# Minibinder substitutions against a Paracoccus barstar family protein

The target was a barstar family protein from Paracoccus.

Target sequence: MTNSLVTIDGDAIPSWQAFHDTFSTKLGFPDFYGRNMDAWIDCMSSLGDADGGLTSVHLAPGEVLTIRVTDQKALQDRHPDIWAGLVDGAAFVNWRAIESGNRALIALAYHD

Starting minibinder, 65 residues: QERGLLPFPPGSTREALEEFGQKMAADLLRRLDRRGITDPAEQAARVERQREKFNPQAEWVLAQN

A model of the two together, with the target as the first chain:
């Protein structure tokens, strides 16, 4: 079983613009990406769809994308709205998957 | 390590999990409306099924914190 991993540096996210830049670049969101959390949830919800066009990263059945956040406390302290948005967004993606009869797609990992 | 289905950090409160559950129910109702599923009894049944799945996961999170 292959685990997918994306690492984001909490110190490199001083704004919502940087948040959306980071995820759209690392996960290959389309040029028309709306750069809001509803759009983020839609793109991330397609991770399990091998034929989906909303990400360049696709999860095999049962696979989970691990989002590793370095310097997480600094991100949370400096930008609590962005940190809460990430947590809530990941929870929404997972819950939508579960409602569709699938397994959770995202794990958050943070340690520093 | 398998924390269930909700990626909430350690220390999450019951209030935060309840608030999130309310947001999920509101999201479900909006999606049902967009799809034309507007019968109140059907909507209530789907919200209840969501609650039945969510609540045990939220309690698992609280027990691990």

All structures here came from modelling, and every effect on binding was predicted by scoring those models rather than measured.

## Round 1: Q1->H and K23->R

Together, Q1->H and K23->R were predicted to stabilize the complex, and the variant became the best design so far. The starting binder could not be placed reliably on the target. Now R23, in the binder's first helix, formed a salt bridge with target D88 and lay against target F92, while the terminal H1 made no lasting contact. Arginine's flat, charged tip suits an acid beside an aromatic ring, although neither substitution was tested alone.

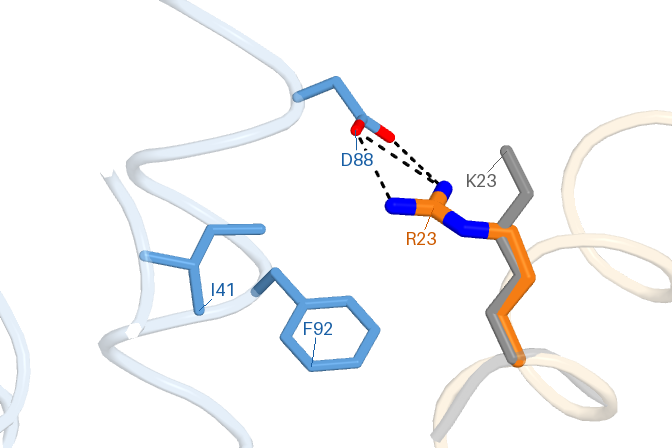
K23->R near target D88 and F92, with the old binder overlaid on the new pose, the old side chain gray, the new one orange and target residues blue. The close-ups each come from a single predicted structure, whose polar contacts are dashed; the text goes by what most predictions agree on, which may be fewer bonds.

## Round 2: L5->F

With L5->F, the binder was predicted to bind more weakly, so leucine stayed. Both side chains reached from the binder's N-terminal loop to target A104. The larger ring found no additional partner, and the contacts did not explain the loss.

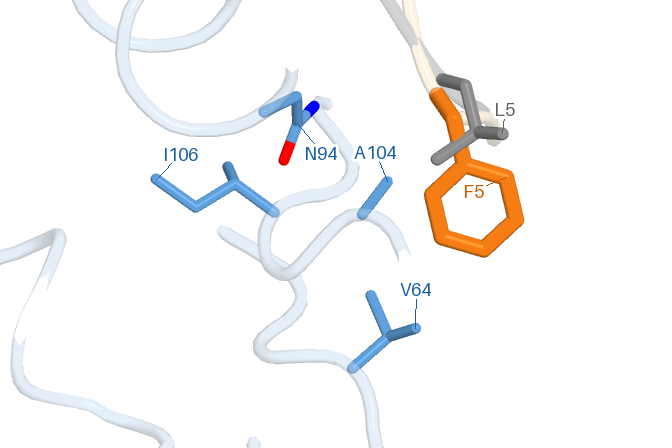
L5->F with target V64, N94, A104 and I106.

## Round 3: F8->L and R31->A

The pair F8->L and R31->A was far inferior by the score and was dropped. Binder F8, in the loop, had rested against target W95. Binder R31, in the first helix, had formed a salt bridge with target E99 and touched target R96 despite their like charges. The variant had no dependable binding pose, which could reflect the loss of the ring, the salt bridge or both.

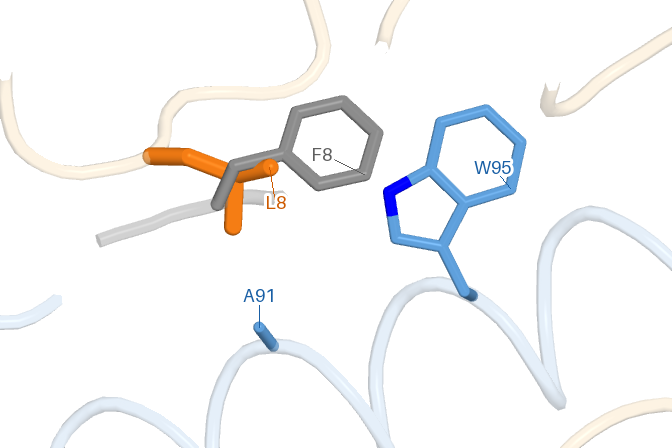
F8->L beside target A91 and W95, with the variant overlaid on the earlier design's pose.

## Round 4: G4->V

G4->V was predicted to destabilize the complex and was not kept. Glycine in the binder's loop had only grazed target I106, A107 and L108. Valine made a backbone hydrogen bond with target L108 and contacted target Y110, but binder L5 lost its contact with target A104. The loop may have shifted, giving up more than it gained.

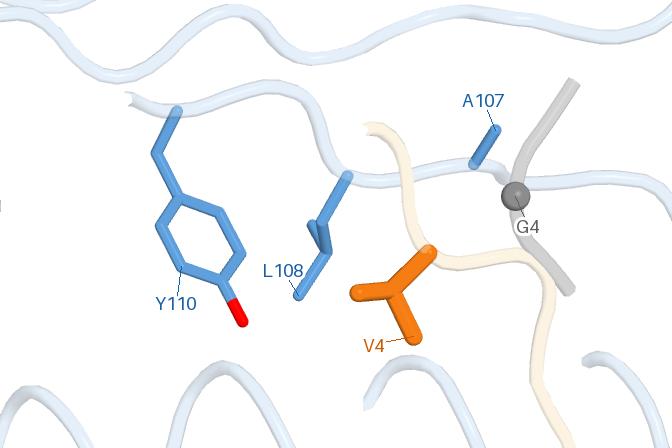
G4->V with target A107, L108 and Y110.

## Round 5: F20->M

The variant carrying F20->M was predicted to bind much more weakly and was discarded. From the binder's first helix, F20 had covered target A91, F92 and W95. With methionine, the binder's placement became uncertain. Methionine is also hydrophobic, so this aromatic patch probably called for the shape and rigidity of the phenyl ring as well.

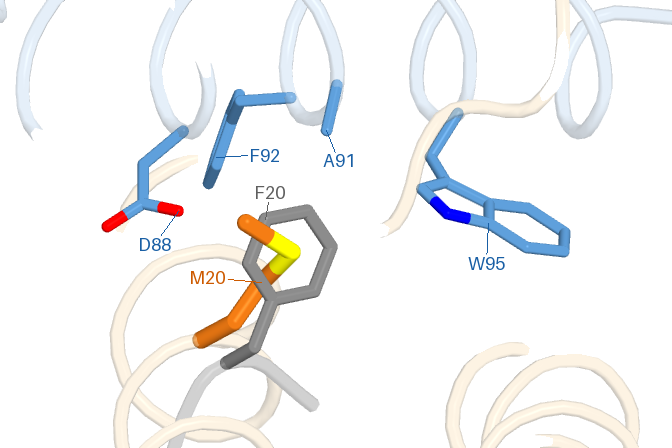
F20->M with target D88, A91, F92 and W95.

## Round 6: F20->L and Q57->N

Combining F20->L with Q57->N was predicted to destabilize the complex severely, and neither was retained. Binder F20 had sat on target A91, F92 and W95, and Q57 in the binder's second helix had also touched W95. No convincing pose remained after both side chains were made smaller. Round 5 made the missing ring a plausible cause, though the shorter asparagine may have contributed.

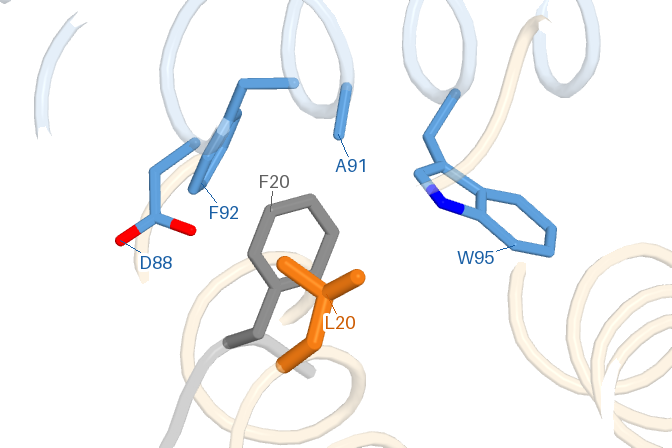
F20->L with target D88, A91, F92 and W95.

## Round 7: L6->K

L6->K was inferior by the score, leaving the best design so far unchanged. Leucine in the binder's loop had leaned on target L108, whereas lysine held no consistent contact. A charged side chain was probably a poor partner for that nonpolar spot, and a new contact between binder K53 and target E99 did not make up the difference.

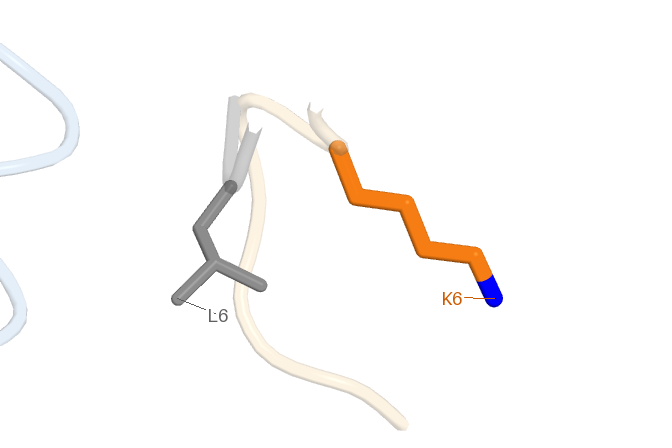
L6->K, with the old binder overlaid on the new pose and no target residue near enough to draw.

## Round 8: G4->M and Q50->K

Much weaker binding was predicted for G4->M with Q50->K, and both were set aside. Binder G4 had brushed target I106, A107 and L108, and Q50 in the second helix had met target E99. Although lysine might have been expected to pair with that glutamate, the variant could not be positioned reliably. The added bulk in the loop and the added charge could not be judged separately.

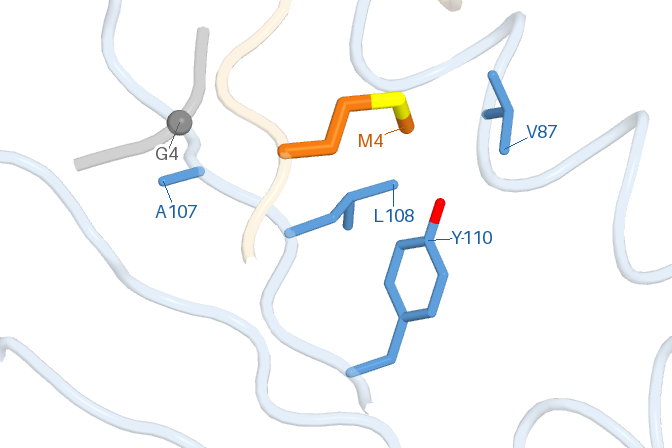
G4->M with target V87, A107, L108 and Y110.

## Round 9: Q50->I

Q50->I was predicted to make the binder bind more tightly and was carried forward. Glutamine had contacted only target E99, while isoleucine reached W95 and I98 as well. Binder P7 also gained a contact with target A91. The branched hydrocarbon side chain likely suited the nonpolar surface of the target's W95 and I98 better than a polar amide did.

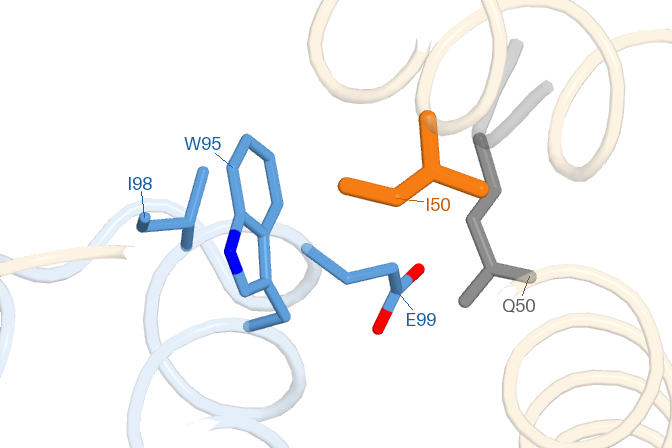
Q50->I with target W95, I98 and E99.

## Round 10: L5->F and Q57->M

L5->F together with Q57->M was predicted to destabilize the complex, so the round 9 design stood. Binder position 5 exchanged target A104 for A107 and made a backbone hydrogen bond with target L108, while binder P7 lost target A91. Methionine at binder position 57 touched target W95, as glutamine had. L5->F had already been unfavorable alone, so the effect of methionine remained unclear.

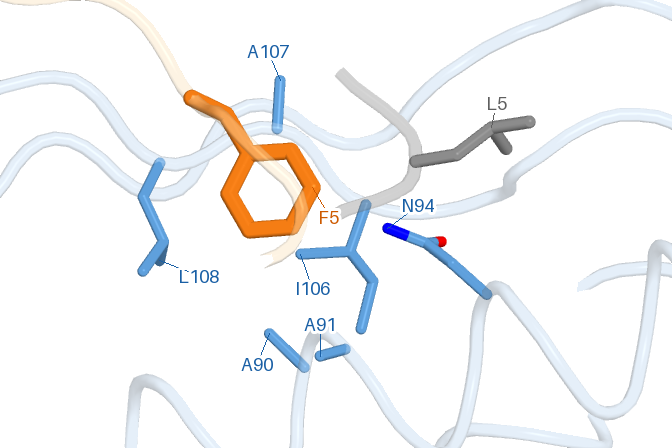
L5->F near target A91, A107 and L108, with the old binder overlaid on the new pose.

## Round 11: G4->V and F54->W

G4->V with F54->W was about level by the score, and the pair was not adopted. Binder position 4 went from a glancing contact with target I106 to a backbone hydrogen bond with target L108. In the second helix, W54 met target W95 as F54 had, and elsewhere binder R31 lost its packing against target R96. Tryptophan may have offset the cost of valine seen in round 4, but that round used an earlier design.

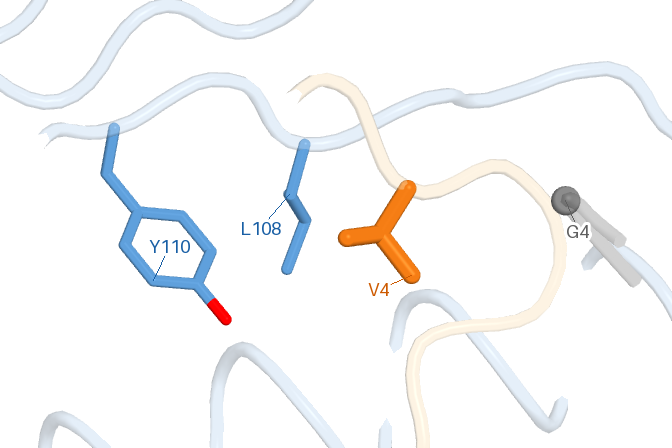
G4->V near target L108 and Y110, with the old binder overlaid on the new pose.

## Round 12: D27->F

D27->F was predicted to destabilize the complex greatly and was rejected. Aspartate in the binder's first helix had formed a salt bridge with target R96 while touching target F92. Phenylalanine left the binder without a well-defined pose. Even with an aromatic neighbor available, this position seemed to need a small, negatively charged partner for the arginine.

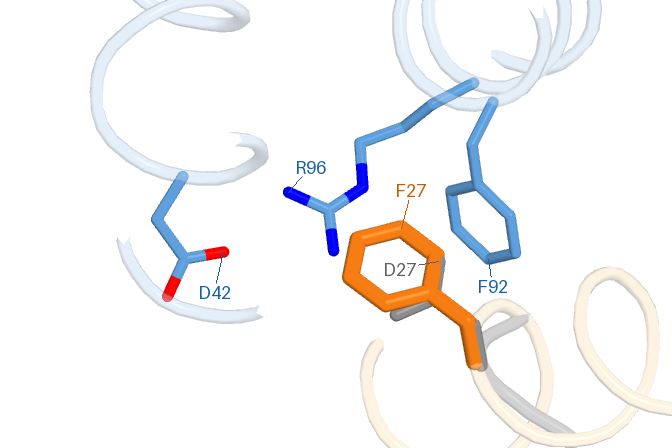
D27->F near target F92 and R96, with the variant overlaid on the earlier design's pose.

## Round 13: P9->D and F20->H

By the score, P9->D with F20->H was far inferior, and both original residues stayed. Binder P9 had lightly touched target V87, and binder F20 had contacted target D88, A91, F92 and W95. The model no longer settled on a credible interface. Histidine put a smaller, polar ring on a largely nonpolar patch, and aspartate replaced a loop-stiffening proline with a charge, so either could have been responsible.

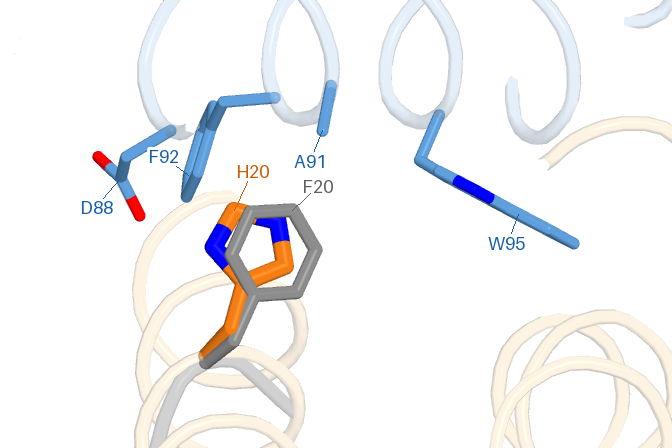
F20->H near target D88, A91, F92 and W95, with the variant overlaid on the earlier design's pose.

## Round 14: F8->W and F54->W

With F8->W and F54->W, the design was predicted to bind more tightly and became the best design so far. Binder F8 had by then been resting on target A91, which W8 only skimmed, and W54 kept the contact with target W95. Binder R46 gained a salt bridge with target E99, while binder L6 lost contact with target W95. The larger rings may have reseated the binder, but neither substitution could be credited alone.

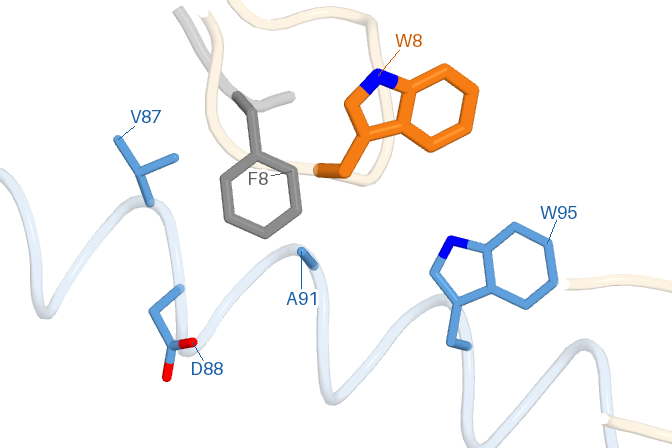
F8->W with target V87, D88, A91 and W95.

## Round 15: L28->H and K53->F

L28->H plus K53->F was predicted to bind far more weakly and went no further. In the binder's first helix, L28 had lain against target E99, and in the second, K53 had lain against target W95. The variant had no trustworthy pose. Lysine's long, flexible chain can follow the face of a tryptophan where a rigid ring might not fit, but the polar histidine could equally have disturbed the packing.

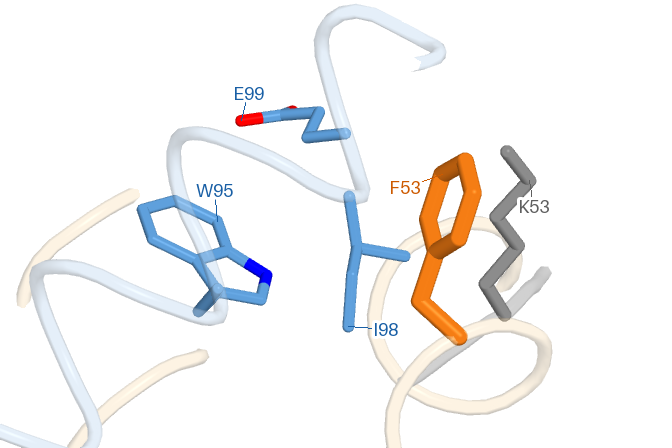
K53->F with target W95, I98 and E99.

## Round 16: Q57->Y

Q57->Y was superior by the score and was incorporated into the best design so far. Both glutamine and tyrosine contacted target W95 from the binder's second helix. With the partner unchanged, the gain presumably came from a better fit, since tyrosine offers a broad aromatic face to the indole ring.

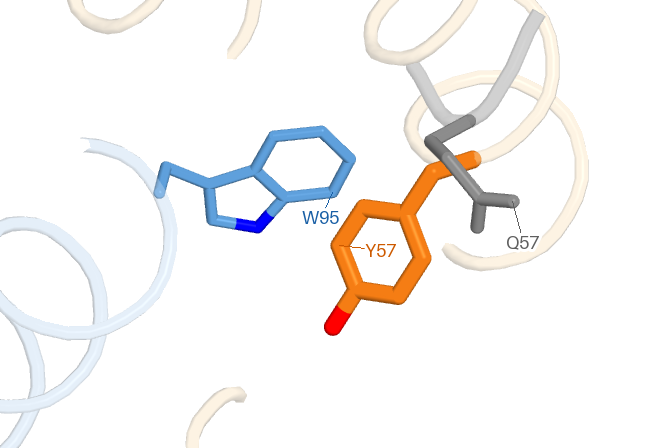
Q57->Y with target W95.

## Round 17: Y57->I

A large destabilization of the complex was predicted for Y57->I, so tyrosine was kept. Isoleucine still touched target W95, and the contacts alone did not explain the size of the drop. A short, branched side chain may have covered the indole less well than tyrosine, suggesting that shape mattered here beyond hydrophobicity.

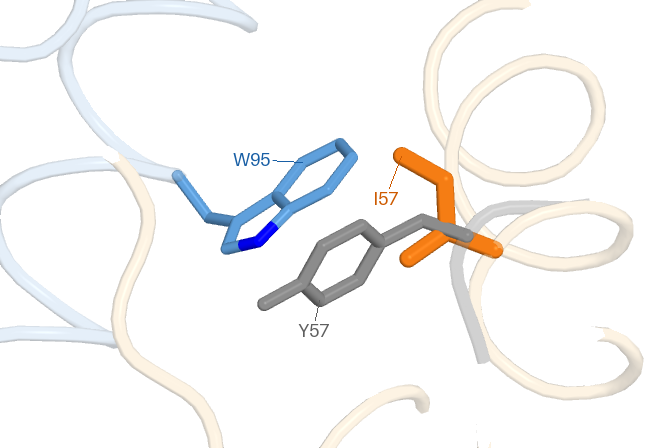
Y57->I with target W95.

## Round 18: M24->I and I50->R

The variant with M24->I and I50->R was far inferior by the score and was not taken forward. Binder M24, in the first helix, had spanned target F92 and W95, and binder I50 had contacted target W95, I98 and E99. The binding pose became unreliable. Arginine put a charge where a nonpolar residue had helped, and isoleucine lacked methionine's reach, so either may have spoiled the fit.

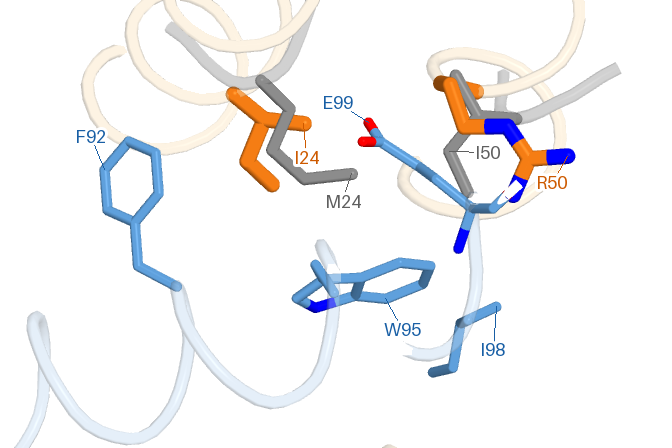
M24->I and I50->R with target F92, W95, I98 and E99.

## Final design

The best design overall came from round 16 and carried Q1->H, F8->W, K23->R, Q50->I, F54->W and Q57->Y. It was far superior to the starting design by the score, and its interface was modelled with confidence.

Final sequence: HERGLLPWPPGSTREALEEFGQRMAADLLRRLDRRGITDPAEQAARVERIREKWNPYAEWVLAQN

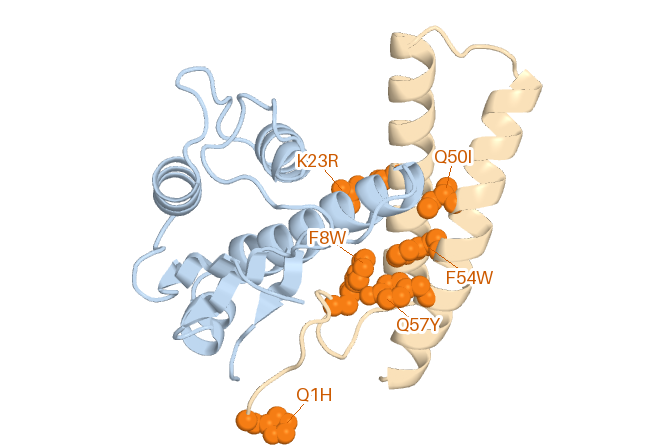
The whole final complex, with the target pale blue, the binder pale orange and the side chains that differ from the start as orange spheres.

## What the predictions favored for this target

The predictions favored a binder that enclosed the target's helical patch at A91, F92 and W95. Binder F20 and M24 covered F92 and W95 from the first helix, while I50, K53, W54 and Y57 gathered around W95 from the second. The clearest preferences were phenylalanine at 20, nonpolar isoleucine at 50 and aromatic tyrosine at 57. Tryptophans at 8 and 54 were favored as a pair.

Complementary charges bordered this patch: binder R23 paired with target D88, binder D27 with target R96, and binder R31 and R46 with target E99. The binder's loop extended the interface to target V87, A91, L108, Y110 and H111, with G4, L5 and L6 preferred over the single replacements tried.

The changes to avoid most were replacing binder F20, giving up the acid at 27 and putting isoleucine at 57. Positive charges at binder position 50 also fared badly, though only in paired substitutions. A new backbone hydrogen bond from the loop did not by itself signal tighter predicted binding.